The surface that this nanobody covered on its target, a bacterial HEPN domain-containing protein, was built mainly from helices, with a loop and some strand alongside. It offered both a hydrophobic patch and a cluster of basic side chains. All structures and binding outcomes described here came from computational prediction, not from measurement.

Target sequence: MSENLEKVLQGCFHSKNGRPNLQVVLSNTKNVKQHIDKAHGNLRAMKLMYENDLFDWTVICGYYAMYHAVLAALYKIGIRATAHYCAIAAFKEFYVKRGRVEPKYAIYIKRAKQLEQKYAEFLDKAQENRVIEQYGVEVVTNDDAGWIIEDAKDFVLKIEEVLAE

Starting nanobody sequence: EVQLVESGGGLVQAGGSLRLSCAASGFTVSPWDNTWYRQAPGKEREWVAAILKSGKANYADSVKGRFTISRDNSKNTVYLQMNSLKPEDTAVYYCNVLILEIGGYAKFYWGQGTQVTVSS

This is the structural model for those sequences.
């Protein structure tokens, strides 16, 4: 257990100036299905990107496949999430720390998010600084893309298994 | 007011058994996930077992086959039956409940803990 996780969740549920990033809502089978469908769409895109040596896009699609599976899992238990860090924290607390999934699935999405975030940061720097030559190209290797494929497929399948009860 | 009170801890020889209780007041335990955590001196609090609102029980690998979580709705109490205890199980044991209110916040409630000491 981390006291940091509980504090993150309290902040996510408690917005001072707007809509909270985590909100207790009625469970909605339409939202669950919509996000599972998006997860599968990202798995298909991930495979296509990998087959065409687009390894940064492979990682992005793999992450978003897992992210949408997380959103589906949270909607199943009546939680709407709108920020990535809040959704992942809620997944850790309500699925991993409740034993609904094994701890490795938190590791899967964490590693994928870190790689996706490195790519997003390169794009932001390119816009601000006008010169970020080739920096983003060296972030994701074939080996990185290879393991995310297996992680994302396992993740989505596991979530579907848990959603079937 | 929501309260959780743990009891049933104590000193026991290795190989022995203890049954922990988590009595709830101010809410009903059955519609929520209920969990047991433990914290050994100098270590982070770790998850031990959960009984989900569905009734499904899940366990940490370190306690599978030795511990059983259960719930008695008539007594509004969650139990942790601990068998084949090892010195490594020495810790303060805490129960936790998560309450979700529609249109509101997720609320985490913790008991004060009960000490379990397993002598070798």
């Amino acid at each position: 257990m981390s006291e940091n996780l509980e504090k993150v969740l309290q902040g996510c549920f408690h917005s001072k100036n707007g809509r909270p990033n985590l909100q207790v809502v009625l469970s909605n089978t339409k939202n669950v299905k919509q996000h599972i469908d998006k997860a599968h769409g990202n798995l298909r895109a991930m495979k296509l990107m990998y087959e065409n040596d687009l390894f940064d896009w492979t990682v992005i699609c793999g992450y978003y496949a897992m992210y949408h599976a997380v959103l589906a899992a949270l909607y199943k238990i009546g939680i709407r999430a709108t920020a990535h860090y809040c959704a992942i924290a809620a997944f850790k607390e309500f699925y991993v720390k409740r034993g609904r999934v094994e701890p490795k699935y938190a590791i899967y999405i964490k590693r994928a998010k870190q790689l996706e975030q490195k790519y997003a940061e390169f794009l932001d720097k390119a816009q601000e600084n006008r010169v970020i030559e080739q920096y983003g190209v060296e972030v994701v290797t074939n080996d990185d893309a290879g393991w995310i494929i297996e992680d994302a497929k396992d993740f989505v399948l596991k979530i579907e298994e848990v959603l079937a009860e | 007011e929501v309260q959780l009170v743990e009891s049933g801890g104590g000193l026991v020889q290795a190989g022995g058994s203890l049954r922990l209780s988590c009595a709830a007041s101010g809410f009903t335990v059955s519609p929520w996930d209920n969990t047991w955590y433990r914290q050994a001196p100098g270590k982070e609090r770790e998850w031990v077992a959960a009984i989900l609102k569905s009734g499904k029980a899940n366990y940490a690998d370190s306690v599978k086959g030795r511990f059983t979580i259960s719930r008695d709705n008539s007594k509004n109490t969650v139990y942790l039956q601990m068998n084949s205890l090892k010195p490594e199980d020495t810790a303060v044991y805490y129960c936790n409940v998560l309450i979700l209110e529609i249109g509101g916040y997720a609320k985490f409630y913790w008991g004060q803990g009960t000490q379990v000491t397993v002598s070798s």

Numbering is sequential along each chain and follows no antibody scheme. In the starting model, binder Asp33 formed salt bridges with target Arg98 and Arg100, while binder Trp47 and Asn58 hydrogen-bonded to the target backbone from Lys97 to Gly99. The binder's CDR3 loop covered the more hydrophobic part, including target Leu9, Phe13, Val24 and Phe94. This design was the first running best.

## Variant 1: Leu100Arg and Ala106Pro

For Leu100Arg with Ala106Pro, both in CDR3, the predicted effect on binding was unfavorable. Binder Leu100 had rested against target Val24, and binder Ala106 against target Phe13. The variant could not be placed reliably on the target. A charge may have suited this nonpolar patch poorly, or proline may have distorted the loop, but the two effects were not separated. Neither substitution was kept.

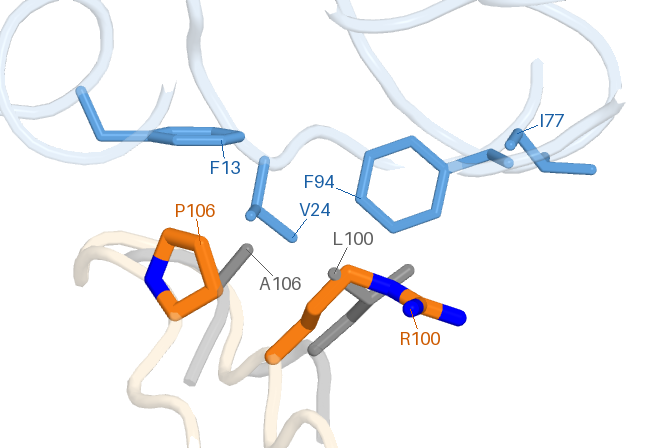
Leu100Arg and Ala106Pro, with old side chains in gray, new ones in orange, and target Phe13, Val24, Ile77 and Phe94 in blue. Here and below, any dashes link polar atoms that lie close in one sampled model; the discussion ignores those that don't recur across predictions.

## Variant 2: Phe108Leu

Predicted binding after Phe108Leu, in CDR3, was weaker. The phenyl ring had lain against target Leu9 and Glu93, whereas the leucine variant had no dependable pose. Leucine is also hydrophobic, so the ring's size or flat shape probably mattered. Phenylalanine stayed.

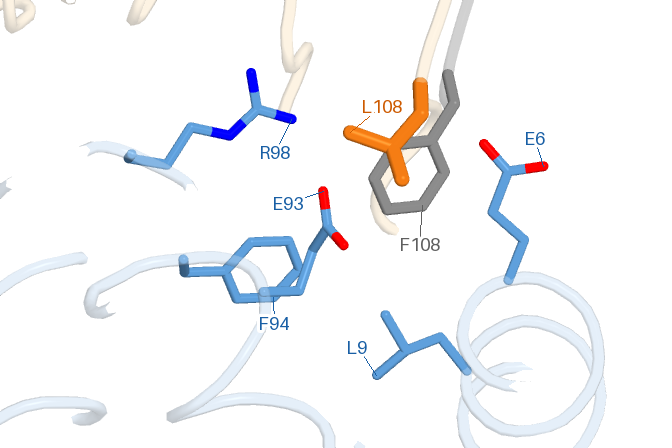
Phe108Leu with target Glu6, Leu9, Glu93, Phe94 and Arg98.

## Variant 3: Leu100Met

The next substitution was Leu100Met, and computed binding held about level. Methionine, flexible and nonpolar, could plausibly replace leucine against target Val24, although the pose was too uncertain to show this. The starting design remained the running best.

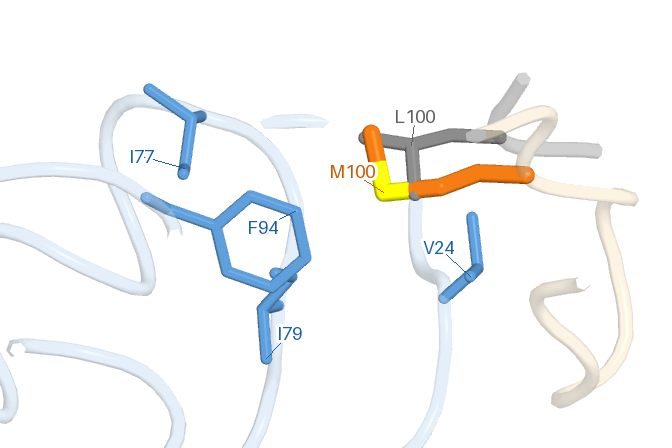
Leu100Met with target Val24, Ile77, Ile79 and Phe94.

## Variant 4: Asp33Leu and Gly104Ser

Under Asp33Leu in CDR1 and Gly104Ser in CDR3, modelled binding was impaired. Binder Asp33 had paired with target Arg98 and Arg100, while binder Gly104 had only grazed target Val24. No trustworthy pose emerged. Leucine cannot form salt bridges, which makes the lost charge the likelier cause, though it was not tested alone. Both substitutions were dropped.

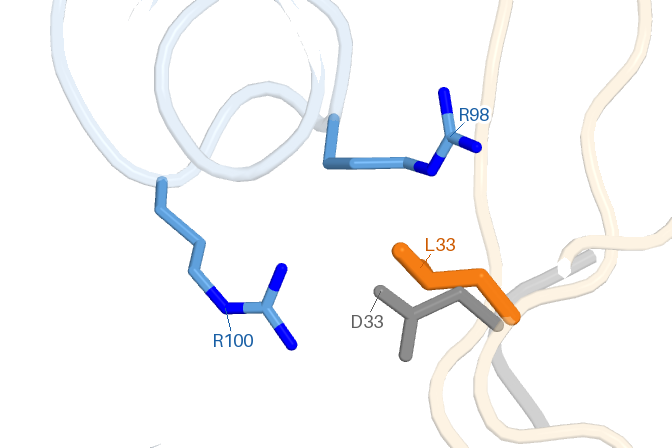
Asp33Leu, laid onto the earlier design's pose, with target Arg98 and Arg100.

## Variant 5: Asn58Trp and Gly104Phe

The binder carrying Asn58Trp in CDR2 and Gly104Phe in CDR3 was predicted to underperform the running best. Binder Asn58 had hydrogen-bonded to the backbone of target Arg98 and Gly99. The new contacts could not be established, but either ring may have been too bulky for a place held by a small residue. Neither was retained.

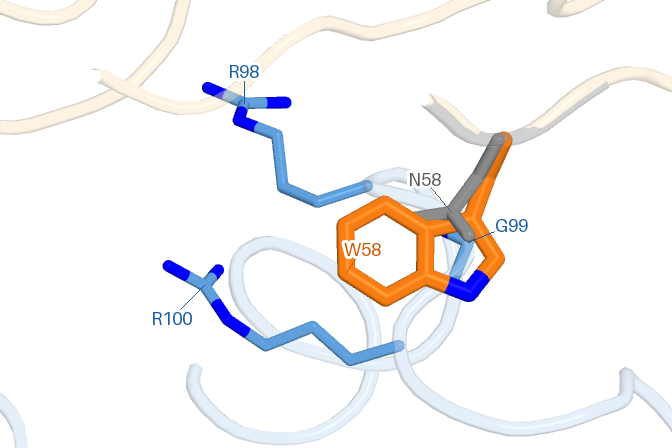
Asn58Trp, superimposed on the earlier design's pose, with target Arg98, Gly99 and Arg100.

## Variant 6: Asn58Leu and Asn96Arg

For Asn58Leu with Asn96Arg in CDR3, the computed verdict was unfavorable, and the running best stood. With no reliable pose, the explanation rests on chemistry. Leucine is close to asparagine in size but lacks the amide that bonded to the target backbone. Binder Asn96 had lightly brushed target Arg98, so an arginine there may also have brought like charges together.

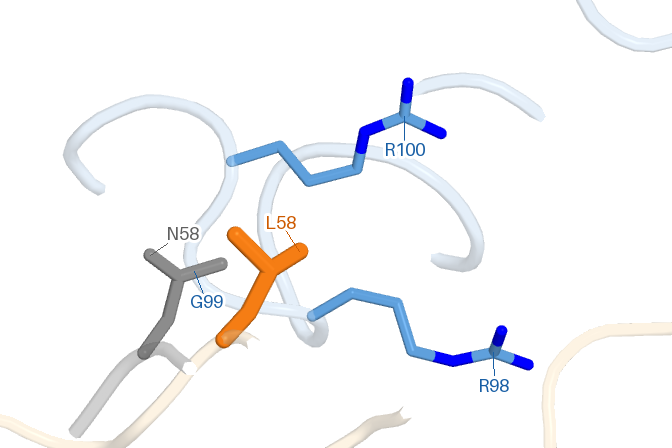
Asn58Leu with target Arg98, Gly99 and Arg100.

## Variant 7: Leu100Ala

Leu100Ala had an unfavorable predicted effect on binding and was discarded. The pose was uncertain, but a methyl group would hardly replace leucine's contact with target Val24. Together with the tolerated methionine, this suggested that binder position 100 needed a nonpolar side chain of some length.

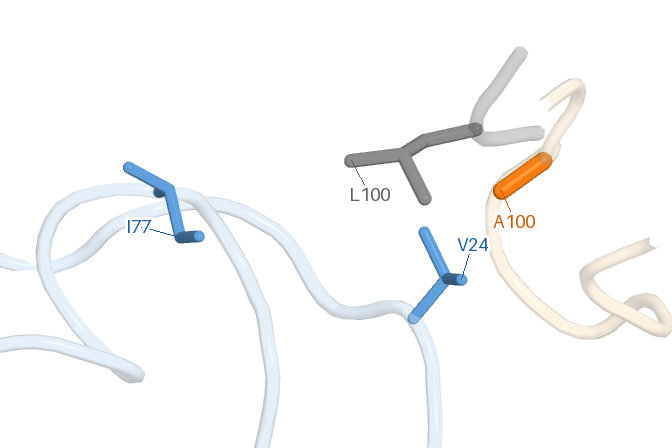
Leu100Ala with target Val24 and Ile77.

## Variant 8: Pro31Asn

Predicted binding after Pro31Asn, in CDR1, was far stronger. Neither residue made lasting contact with the target. The gains appeared in CDR3, where binder Leu98 now met target Glu93 and binder Leu100 met target Phe13. Replacing proline frees the backbone and restores its amide hydrogen, which may have let the neighboring loops settle differently. This variant became the running best.

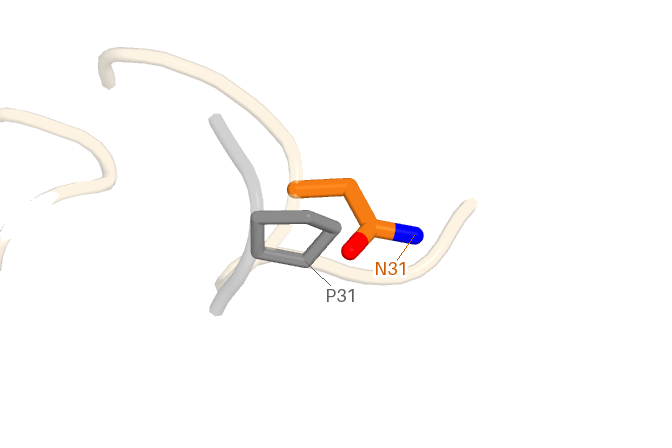
Pro31Asn, with no target residue close enough to be drawn.

## Variant 9: Phe108His

Next came Phe108His, and computed binding worsened. In the running best, binder Phe108 lay against target Glu6, Leu9, Gln10 and Glu93, of which histidine retained only Glu6. The smaller, more polar ring apparently could not span this helical surface, so aromatic character alone seemed insufficient. Phenylalanine was kept.

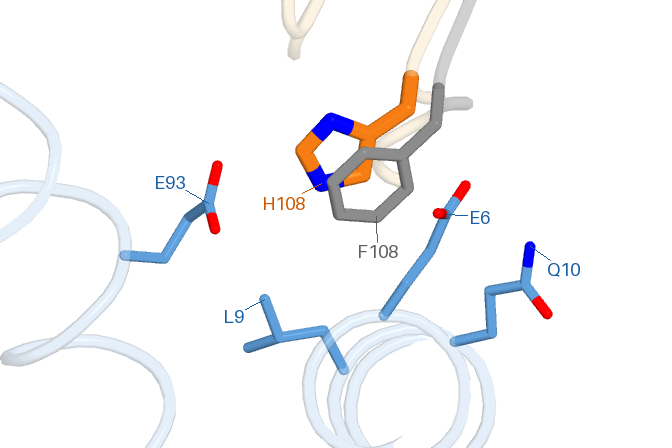
Phe108His with target Glu6, Leu9, Gln10 and Glu93.

## Variant 10: Asn58Arg and Glu101Trp

Under Asn58Arg and the CDR3 substitution Glu101Trp, modelled binding was severely impaired. Binder Asn58 had bonded to the backbone of target Arg98 and leaned on target Gly99, whereas binder Glu101 had scarcely reached target Val24. The variant found no convincing pose. A long cation beside the target's arginines was a plausible cause, although tryptophan may have contributed. Neither was carried forward.

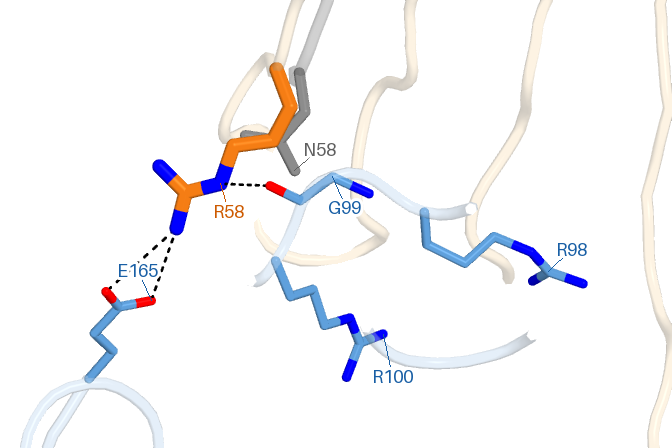
Asn58Arg with target Arg98, Gly99, Arg100 and Glu165.

## Variant 11: Glu101Lys and Tyr105Gly

The binder carrying Glu101Lys and Tyr105Gly, both in CDR3, was predicted to outperform the running best. Binder Lys101 made no persistent target contact. Binder Tyr105 had rested on target His14, and the glycine instead formed a backbone-to-backbone hydrogen bond with target Phe13. Glycine may have let the main chain approach more closely, but neither substitution was tested alone. Both entered the running best.

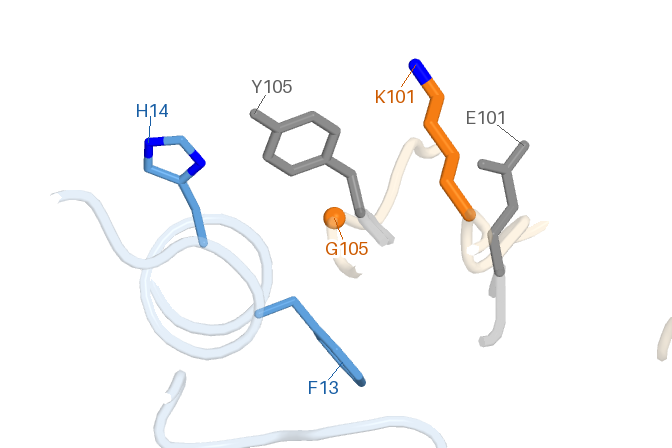
Tyr105Gly and Glu101Lys with target Phe13 and His14.

## Variant 12: Leu98Gly and Phe108Ser

For Leu98Gly with Phe108Ser, both in CDR3, the computed verdict was strongly unfavorable. Binder Leu98 had covered target Glu93 and Phe94, but glycine only skimmed target Arg98. Serine kept just a trace of contact with target Glu6 and lost Leu9 and Glu93. Binder Leu100 and Gly105 also let go of target Phe13, and binder Leu52 of target Arg98. Removing two large hydrophobic groups seemed to shift the interface, and new contacts from binder Ile102 to target Val24 and Leu26 did not compensate. The pair was dropped.

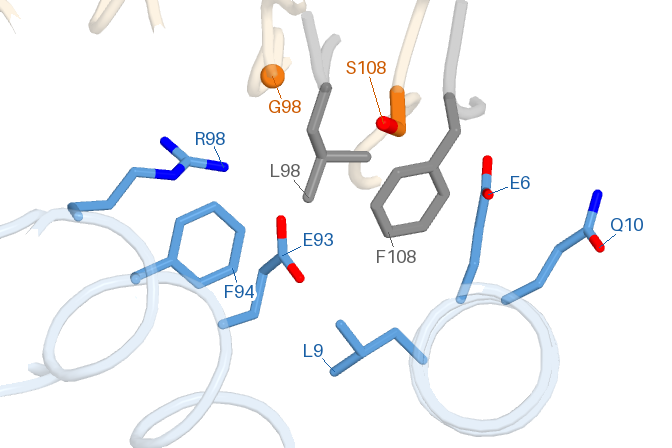
Phe108Ser and Leu98Gly with target Glu6, Leu9, Gln10, Glu93, Phe94 and Arg98.

## Variant 13: Ala50Thr and Asn58Asp

Ala50Thr with Asn58Asp, both in CDR2, had a very unfavorable predicted effect and was not kept. No secure pose was obtained. Binder Ala50 had sat against target Arg98, where a branched threonine might crowd it. Aspartate might seem suited to a basic region, but unlike asparagine its side chain cannot donate a hydrogen bond to a backbone carbonyl. Either change could have been responsible.

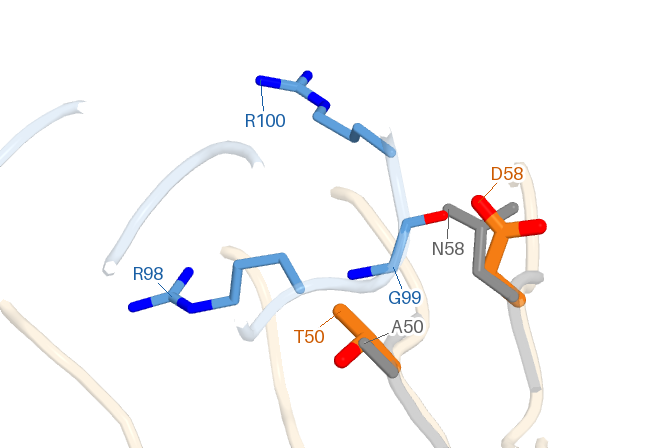
Asn58Asp and Ala50Thr with target Arg98, Gly99 and Arg100.

## Variant 14: Val29Ile and Lys101Pro

Predicted binding after Val29Ile in CDR1 and Lys101Pro in CDR3 was stronger. Neither position engaged the target consistently before or after, so contacts did not explain the gain. Proline may have stiffened CDR3 in a useful shape, and isoleucine may have improved packing within the binder. This variant became the running best.

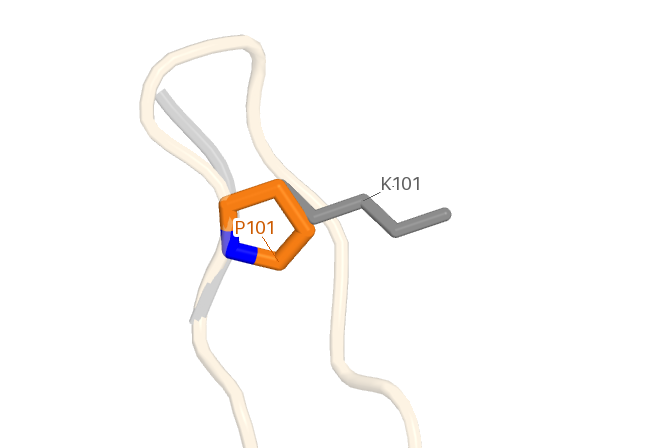
Lys101Pro, with no target residue near enough to be shown.

## Variant 15: Pro101Lys

The reversal Pro101Lys followed, and computed binding worsened. Lysine gained only a glancing contact with target Val24. Because binder Ile29 remained, this comparison isolated a benefit from proline, presumably through loop conformation. Proline stayed.

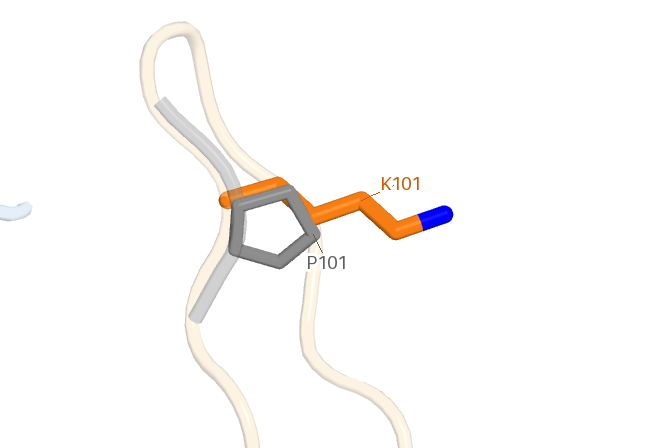
Pro101Lys, with no target residue close enough to appear.

## Variant 16: Lys53Arg and Leu98Val

Under Lys53Arg in CDR2 and Leu98Val in CDR3, modelled binding was roughly preserved. Binder position 53 had no stable target contact with either side chain. The shorter valine kept target Phe94 but lost Glu93. Elsewhere, binder Leu100 gained target Ile79, while binder Gly105 lost its hydrogen bond to target Phe13. These shifts may have cancelled, and the running best was unchanged.

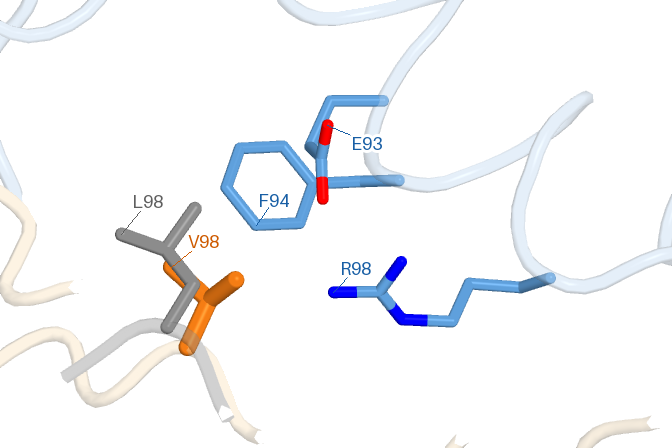
Leu98Val with target Glu93, Phe94 and Arg98.

## Variant 17: Leu98Val

The binder carrying Leu98Val alone was predicted to roughly match the running best. The same contacts were traded as in the previous variant. In addition, binder Ile102 met target Leu26, and binder Gly103 formed a backbone hydrogen bond with target Val24. Valine thus seemed sufficient against target Phe94, and Lys53Arg appeared to have mattered little. Leucine was retained.

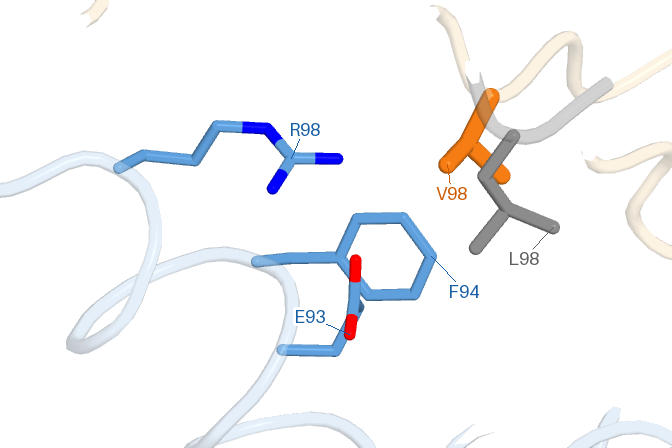
Leu98Val alone, with target Glu93, Phe94 and Arg98.

## The resulting design and the target's preferences

The best design overall was variant 14, which differed from the start by Val29Ile, Pro31Asn, Glu101Pro and Tyr105Gly. Its predicted binding was far better than that of the starting nanobody, and its interface was modelled with confidence.

Final nanobody sequence: EVQLVESGGGLVQAGGSLRLSCAASGFTISNWDNTWYRQAPGKEREWVAAILKSGKANYADSVKGRFTISRDNSKNTVYLQMNSLKPEDTAVYYCNVLILPIGGGAKFYWGQGTQVTVSS

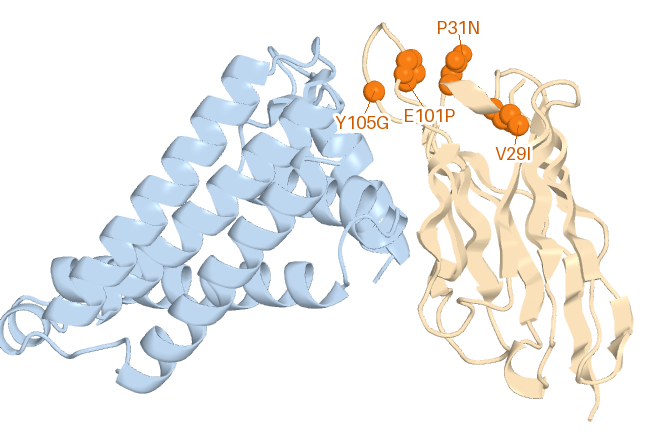
The whole final complex, with the target in pale blue, the binder in pale orange, and side chains that differ from the start as orange spheres.

Around the target's basic stretch, Lys97 to Arg100, the predictions favored an acid at binder position 33 to pair with target Arg98, backbone hydrogen bonds from binder Trp47 and Asn58, and close packing by binder Ala50 and Leu52. Every variant that replaced binder Asp33, Ala50 or Asn58 fared worse, although each carried a second substitution. In the final model, binder Lys56 also formed a salt bridge with target Glu165, and binder Trp110 a hydrogen bond with target Glu6.

On the hydrophobic patch, the predictions favored phenylalanine at binder position 108, leucine or valine at 98, and leucine or methionine at 100. They argued against smaller or more polar groups at 108 and against trimming 100 to alanine. They also favored residues that probably shaped the binder's loops: Asn31, Pro101 and, less certainly, Gly105, whose backbone bonded to target Phe13. The predicted gains came from keeping the main contact side chains while adjusting the loops around them.